# Fitting a minibinder to a CBS domain-containing protein

A lone tryptophan, the only one in the target sequence, sits in a helix among leucines, valines and charged side chains. The target is a CBS domain-containing protein from Nitrospirales, possibly just one domain of it, and the design is a helical minibinder of 94 residues.

Target sequence: MATRVVTIEMDDSLEVVRDIFKKVRFHHLLVVDNQKLVGIISDRDMLKAVSTFVGTMSETTRDRATLNKRAHQIMSHHPVTVCSSCSLQEAAQLMLARGVSCLPVTTKNGEVLGIVTWKDVLRAVLDFDGFTDVS

Starting binder: GRKKLEKLIAELEPAAQKLLEEGDAEPFMEQIKEFARDGNLTKEEKKKYKEFLLKVMGEVFDKADEDDSEKGAKIFEKVLEGFLELLKEREANQ

The two are predicted to dock like this:
């Protein structure tokens, strides 16, 4: 089952990033440059970068300026990726080894094809015929 | 039967709560193993349990991410490790 993926550009502001996270239930956004994957931003990364006072009565100009940061300034560079031929078992092993909950799927040239998440792994484990026939 | 499915579902929620509150995946993984070994469930009952489990895990991760996304990552890591071990055990037993 293909997971829907949302990409953003390196120069997109955190205001754009925040607005996307408000509209979707995804926990990661993929950052591209000329259609090639260059980074990943989690909703945690965004929350750490944006002042907690934004949108409150205590907001200052400095607080609001945190929304002007760019995606490339807060993203994780060089994200761990897989190619489309990667099995879900191999993806799960890589997630464990690298401490990540999602893996972008890319071409050999680094173009984004999709994303594999822990939910894809869990669903496959539960839907694997051999698993439900154990014993 | 229906009674067995209801029991399995009722036992899953306390195990999920322990996973969320204590980071202890052992009770949760034991419920998954009991489900996998139960030969008395129909195909339809197994489907219902799987969908309920996916819903529960989604809610657990959503709640962990609301409080502390690092906590959610640790919970995911423990659950994923357990599922990977089950996959490896099943393939070795074929």
């Amino acid at each position: 089952m293909a997971t829907r993926v949302v990409t953003i550009e390196m120069d997109d502001s955190l205001e754009v990033v925040r607005d996307i996270f408000k509209k979707v239930r995804f926990h990661h956004l993929l950052v591209v440059d000329n259609q090639k994957l260059v980074g990943i931003i989690s909703d945690r990364d965004m929350l750490k970068a944006v002042s907690t006072f934004v949108g409150t009565m205590s907001e200052t100009t400095r607080d609001r300026a945190t929304l002007n940061k760019r995606a490339h300034q807060i993203m994780s560079h060089h994200p761990v990726t897989v190619c489309s031929s990667c099995s879900l078992q191999e993806a799960a092993q890589l997630m464990l080894a690298r401490g990540v909950s999602c893996l972008p799927v890319t071409t050999k040239n680094g173009e984004v094809l999709g994303i594999v998440t822990w939910k894809d792994v869990l669903r496959a484990v539960l839907d694997f015929d051999g698993f439900t026939d154990v014993s | 039967g229906r009674k067995k499915l209801e029991k399995l579902i009722a036992e899953l929620e306390p195990a999920a709560q322990k996973l969320l509150e204590e980071g202890d995946a052992e009770p949760f993984m034991e419920q998954i193993k009991e489900f996998a070994r139960d030969g008395n469930l129909t195909k339809e009952e197994k489907k219902k349990y799987k969908e309920f489990l996916l819903k529960v895990m989604g809610e657990v991760f959503d709640k962990a991410d609301e409080d502390d996304s690092e906590k959610g990552a640790k919970i995911f890591e423990k659950v994923l490790e357990g599922f990977l071990e089950l996959l490896k055990e099943r393939e070795a037993n074929q």

All structures and binding outcomes here are computed predictions, not measurements. Each candidate is built from, and compared with, the best design so far. Substituted residues belong to the binder, and the residues they touch belong to the target.

## Helix 4 and the neighboring helices

Problem: The starting design has no reliably predicted pose, and so no contacts to go on. What does histidine in place of Phe76, in helix 4, do?

Solution: The candidate ranks far better, and His76 is carried forward. It only grazes target Ser101, too little to explain the gain, though a smaller, more polar ring may suit that loop.

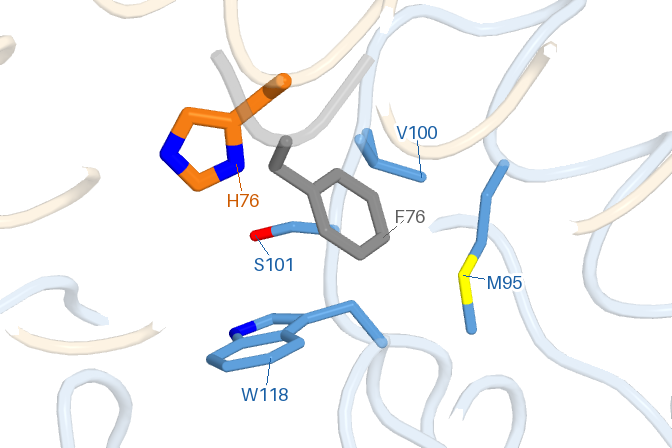
Histidine (new, orange) in place of Phe76 (old, gray), near target Met95, Val100, Ser101 and Trp118 (blue). Only one of the repeated predictions is pictured each time, with dashes for its possible hydrogen bonds; a bond that most other predictions lack is treated as absent in the text.

Problem: Phe83, in helix 4, rests against target Val121, Leu122 and Val125. How does tyrosine in place of Phe83 fare?

Solution: It scores far below the best design so far. No dependable pose remains, probably because the added hydroxyl is costly to bury among nonpolar side chains.

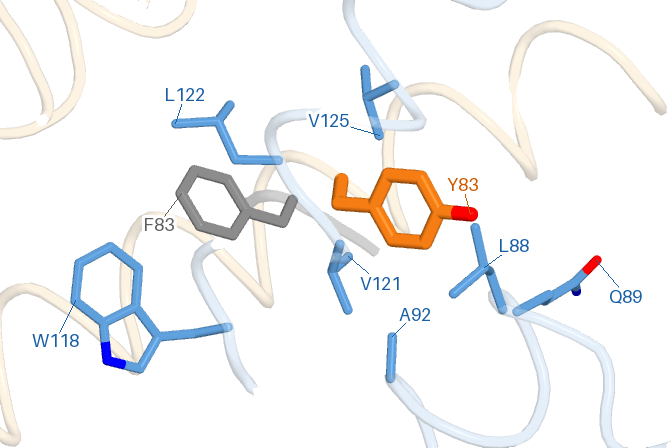
Tyrosine in place of Phe83, near target Val121, Leu122 and Val125.

Problem: Phe61 in helix 3 meets target Trp118, and Leu87 in helix 4 meets Ala124 and Val125. What follows from tryptophan in place of Phe61 and asparagine in place of Leu87?

Solution: Computed binding holds about level, and neither is kept. The pose shifts: Trp61 touches Ser101 and Trp118, while Asn87 only skims Gln89 and Val125. Gains and losses may cancel.

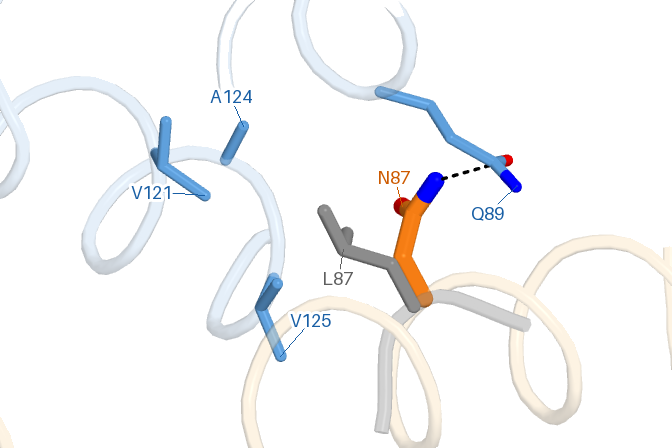
Asparagine in place of Leu87, near target Gln89, Ala124 and Val125.

Problem: Ala36 in helix 2 contacts target Phe128, and Met57 in helix 3 lies against Trp118. What about phenylalanine in place of Ala36 with glycine in place of Met57?

Solution: The pair ranks worse. Phe36 reaches Val125 and Asp129, but Gly57 hardly meets Trp118. Glycine may uncover that ring and loosen the helix, although either substitution could be responsible.

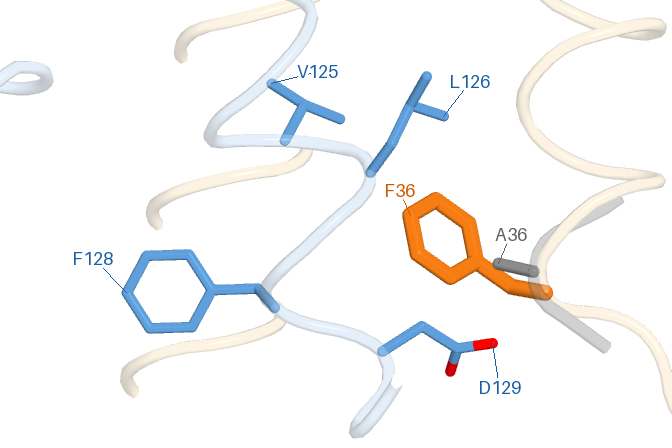
Phenylalanine in place of Ala36, near target Val125, Phe128 and Asp129.

Problem: In helix 3, Leu54 sits against target Lys119, Leu122 and Arg123, while Glu66 brushes Arg44. How do methionine in place of Leu54 and alanine in place of Glu66 compare?

Solution: Computed binding goes up, and both are carried forward. Each keeps its partners, while binder Met57 gains target Leu122 and binder Asp65 loses its salt bridge to Arg44. Flexible methionine may fit more comfortably, or alanine may steady the helix.

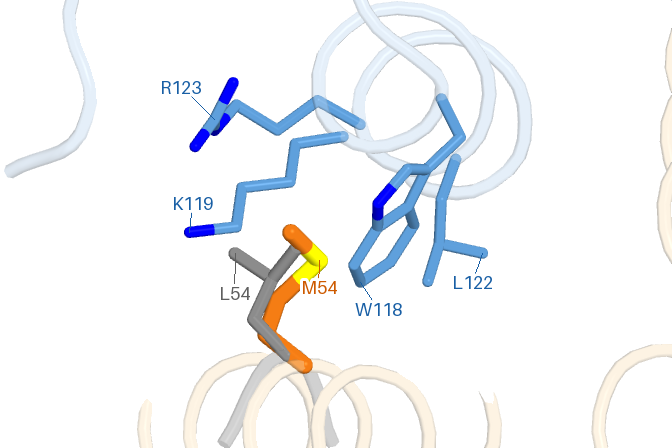
Methionine in place of Leu54, near target Lys119, Leu122 and Arg123.

## Along the target helix from Gln89 to Leu96

Problem: In helix 4, Leu84 touches target Gln89 and Gln93, and Leu87 touches Ala124 and Val125. What happens with alanine in place of Leu84 and arginine in place of Leu87?

Solution: The modelled interface deteriorates sharply. The binder can no longer be placed reliably, plausibly because the pair removes nonpolar surface and brings a charge to a hydrophobic patch.

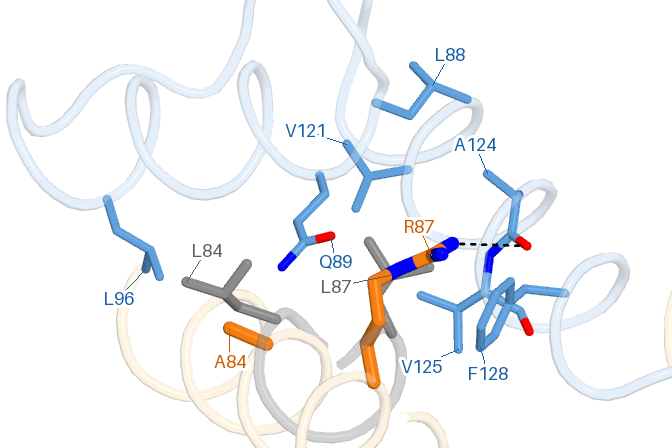
Alanine in place of Leu84 and arginine in place of Leu87, near target Gln89, Ala124 and Val125.

Problem: Glu77 in helix 4 leans on target Leu96. Does reversing the charge, with lysine in place of Glu77, matter?

Solution: The candidate ranks about the same and is not kept. Lys77 still meets Leu96, suggesting that this contact uses the carbon stem that both side chains share.

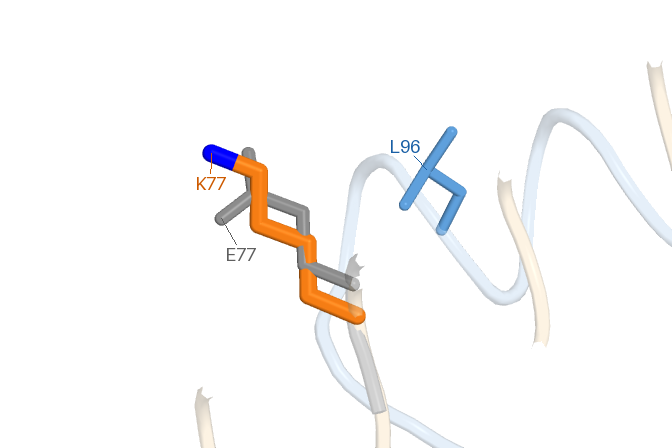
Lysine in place of Glu77, beside target Leu96.

Problem: Phe35 in helix 2 contacts target Leu126, and Leu84 contacts Gln89 and Gln93. What comes of leucine in place of Phe35 and valine in place of Leu84?

Solution: Computed binding is little changed, and neither is kept. Leu35 now meets Phe128, Val84 meets Ala92 and Gln93, and binder Ile32 settles against Val125, Leu126 and Phe128. This repacking may compensate for the smaller side chains.

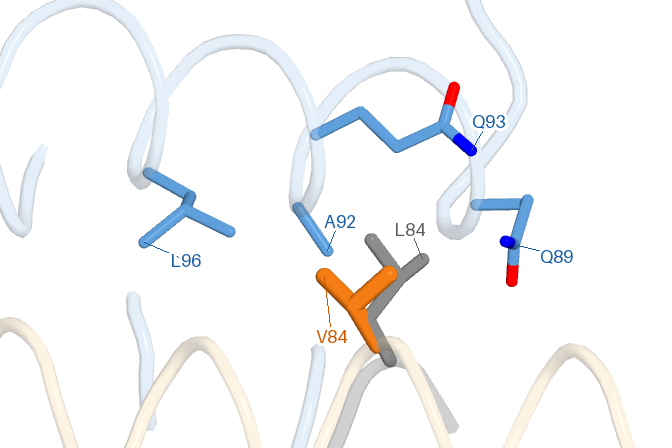
Valine in place of Leu84, near target Gln89, Ala92 and Gln93.

Problem: Phe61 lies on target Trp118, and Leu84 on Gln89 and Gln93. Where does a candidate with leucine in place of Phe61 and phenylalanine in place of Leu84 rank?

Solution: It ranks far worse. Leu61 retains Trp118, Phe84 meets Ala92 and Gln93, and binder Leu53 loses Leu122. These modest shifts leave the drop unexplained, though losing an aromatic partner for Trp118 or crowding position 84 could contribute.

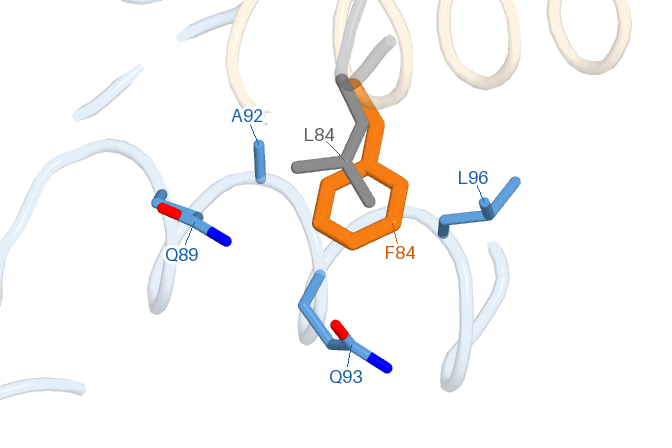
Phenylalanine in place of Leu84, near target Gln89, Ala92 and Gln93.

## Around target Val125 to Phe128

Problem: Lys50 in helix 3 touches target Leu126 and forms a salt bridge with Asp127. Arg90 in helix 4 hydrogen-bonds to the backbone of Ala124 and Val125 and lies against Val125 and Phe128. What do arginine in place of Lys50 and proline in place of Arg90 do?

Solution: Computed binding goes down steeply, leaving no trustworthy pose. Proline is the likelier cause, since it disrupts helices and cannot donate those hydrogen bonds, but it is not tested alone.

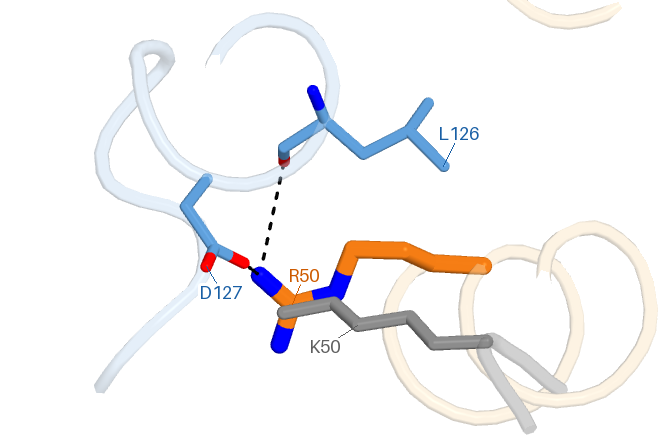
Arginine in place of Lys50, near target Leu126 and Asp127.

Problem: With Lys50 still meeting target Leu126 and Asp127, what is the effect of tyrosine in place of Lys50?

Solution: This candidate scores below the best design so far. Tyr50 contacts Arg123, Leu126 and Phe128, and the Asp127 salt bridge passes to binder Arg90. Binder Leu53 loses Leu126 and binder Met57 loses Leu122, so the ring may disturb how helix 3 sits.

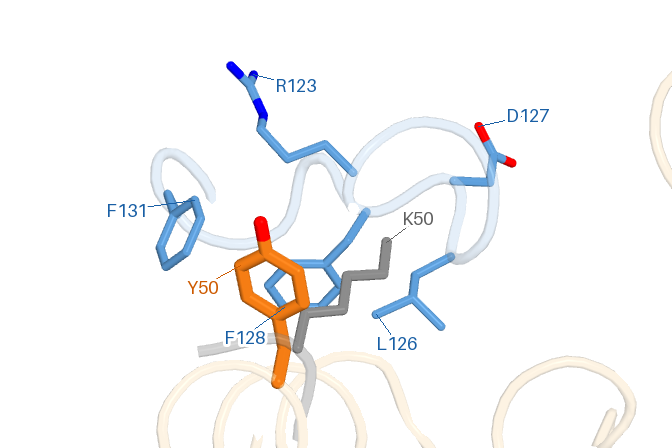
Tyrosine in place of Lys50, near target Arg123, Leu126, Asp127 and Phe128.

Problem: Ile32 in helix 2 lightly contacts target Leu122, Val125 and Leu126, and Glu91 in helix 4 grazes Gln89. How do valine in place of Ile32 and glutamine in place of Glu91 fare?

Solution: The modelled interface deteriorates. Val32 no longer reaches Leu122, Gln91 meets Phe128, and binder Arg90 loses its hydrogen bond to Ala124. The shorter valine may give nearby packing less support.

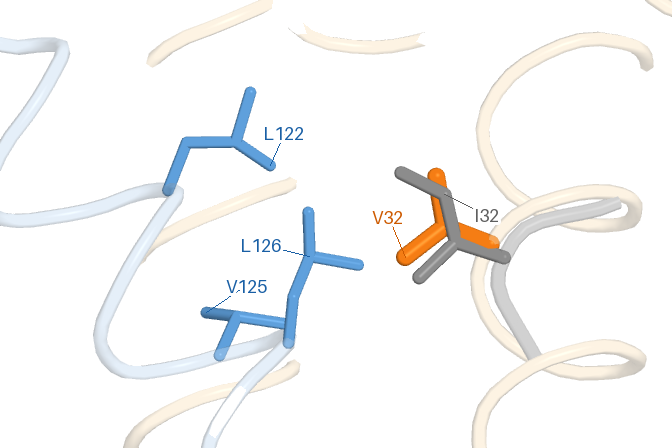
Valine in place of Ile32, near target Leu122, Val125 and Leu126.

Problem: Glu91 has only that faint contact with target Gln89. What does glutamine in place of Glu91 do alone?

Solution: The ranking hardly moves, and Glu91 stays. Gln91 grazes Gln89 in the same way, which points to Val32, or the combination, as the cause of the previous decline.

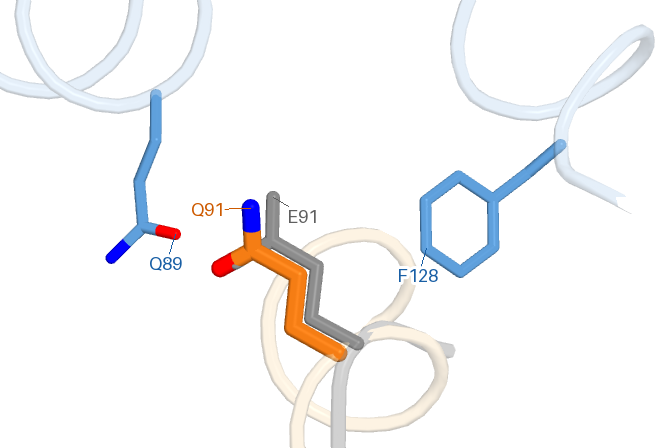
Glutamine in place of Glu91, near target Gln89 and Phe128.

Problem: Leu86 in helix 4 rests on target Val125, and Gln94 at the binder's tail brushes Phe128. What results from phenylalanine in place of Leu86 and methionine in place of Gln94?

Solution: Computed binding goes down. Phe86 keeps Val125, Met94 finds no lasting partner, and binder Leu87 and Arg90 both lose Ala124. The larger ring may nudge this end of the helix away.

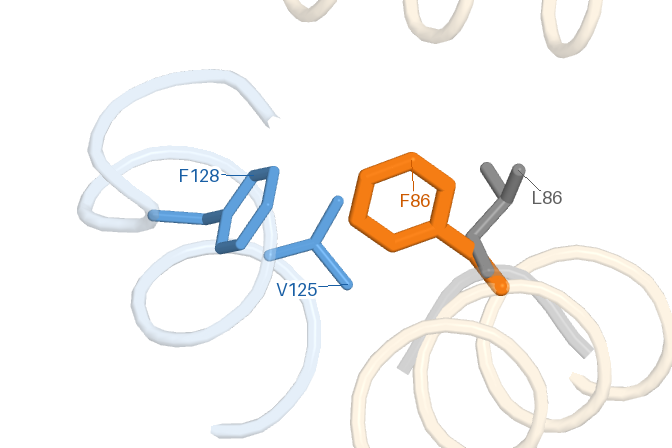
Phenylalanine in place of Leu86, near target Val125 and Phe128.

## Target Met95, Trp118 and the edges of the site

Problem: Ala36 now has no steady partner, while Leu80 in helix 4 contacts target Met95 and Leu96. What happens with leucine in place of Ala36 and methionine in place of Leu80?

Solution: The modelled interface improves, and both are carried forward. Leu36 reaches Leu126, Met80 adds Ala92, and binder Glu91 hydrogen-bonds to Gln89, though contacts with target Val121 and Ala124 are lost. Wider nonpolar coverage from either substitution may account for the gain.

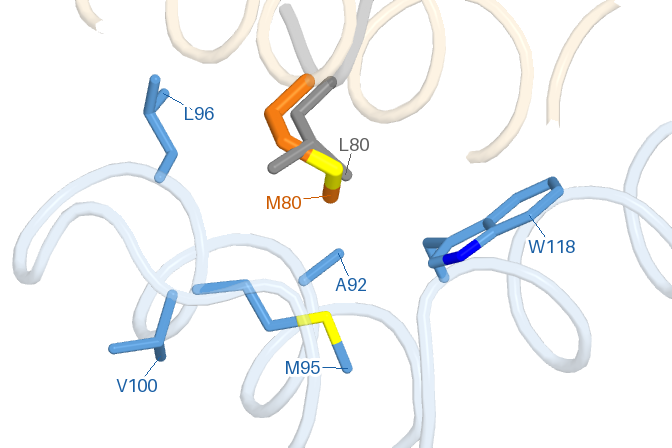
Methionine in place of Leu80, near target Ala92, Met95 and Leu96.

Problem: Asp65 in helix 3 just reaches target Arg44. How does the longer glutamate in place of Asp65 compare?

Solution: It scores about level and is not kept. Glu65 lies against Arg44 and forms a salt bridge, whose benefit may be offset by the cost of shedding water and ordering flexible side chains.

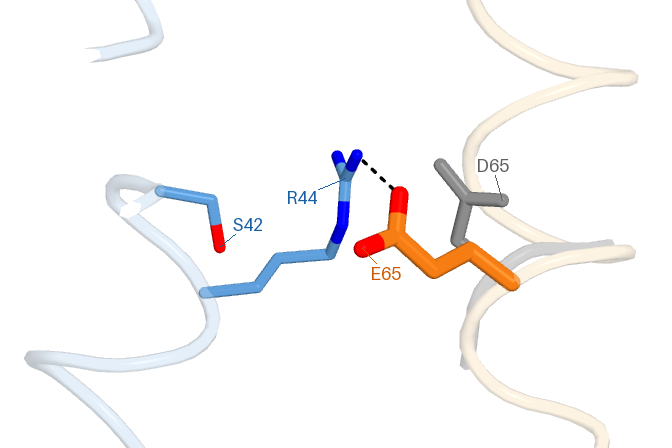
Glutamate in place of Asp65, near target Ser42 and Arg44.

Problem: Met80 nestles against target Ala92, Met95 and Leu96. What does tyrosine in place of Met80 do?

Solution: The candidate ranks far worse. Tyr80 trades those partners for Trp118, while binder Leu53 loses Leu122 and binder Glu91 loses its hydrogen bond. The rigid, polar-tipped ring probably fits poorly where leucine and methionine sit.

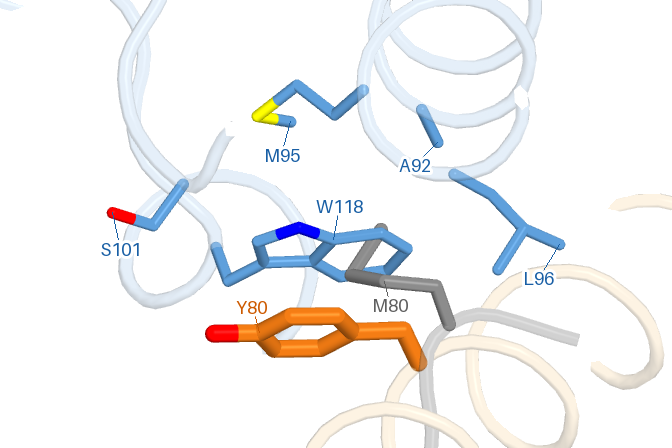
Tyrosine in place of Met80, near target Ala92, Met95, Leu96 and Trp118.

Problem: Phe61 still lies against target Trp118. What does tryptophan in place of Phe61 do on its own?

Solution: Computed binding stays about the same, and Phe61 remains. Trp61 keeps Trp118 and adds Ser101, while binder Glu91 loses its hydrogen bond. Either aromatic ring appears adequate here.

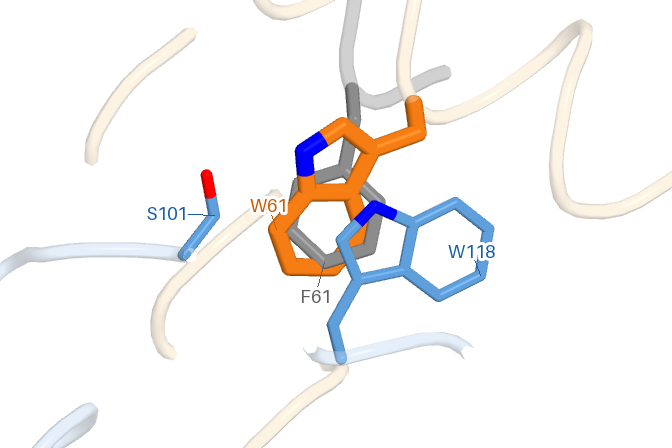
Tryptophan in place of Phe61, near target Ser101 and Trp118.

## The whole interface

The best design overall carries leucine in place of Ala36, methionine in place of Leu54, alanine in place of Glu66, histidine in place of Phe76 and methionine in place of Leu80. It ranks far better than the start, and its interface is predicted with confidence.

Final binder: GRKKLEKLIAELEPAAQKLLEEGDAEPFMEQIKEFLRDGNLTKEEKKKYKEFLMKVMGEVFDKADADDSEKGAKIHEKVMEGFLELLKEREANQ

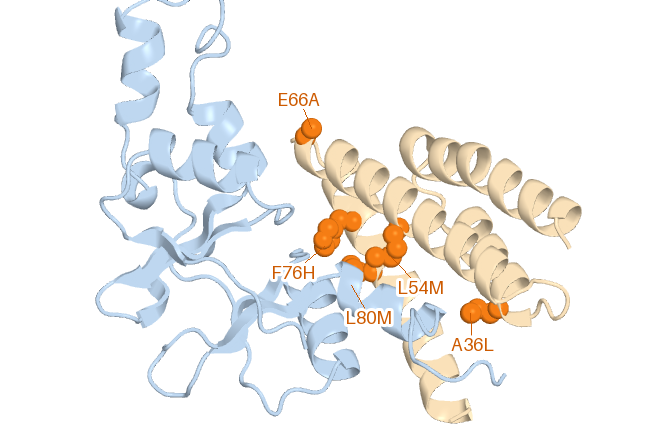
The final complex, with the target pale blue, the binder pale orange and the substituted side chains as orange spheres.

The predictions favor nonpolar cover over target Trp118, Leu122, Val125 and Leu126. Binder Leu53, Met54, Met57 and an aromatic ring at position 61 supply it from helix 3, Phe83, Leu86 and Leu87 from helix 4, and Phe35 and Leu36 from helix 2. They also favor histidine over phenylalanine at binder position 76, beside the target loop from Gly99 to Ser101, and a flexible nonpolar chain at 80, against Ala92, Met95 and Leu96. Polar contacts line the rim, including those of binder Asp68 with Lys48 and binder Arg90 with the Val125 backbone, but the polar swaps at 65, 77 and 91 make little difference.

The predictions disfavor tyrosine at binder positions 80 and 83 and, less severely, at 50. With less certainty, because they come from paired substitutions, they also argue against glycine at 57, proline at 90, arginine at 87, valine at 32, leucine at 61, alanine at 84 and phenylalanine at 84 or 86.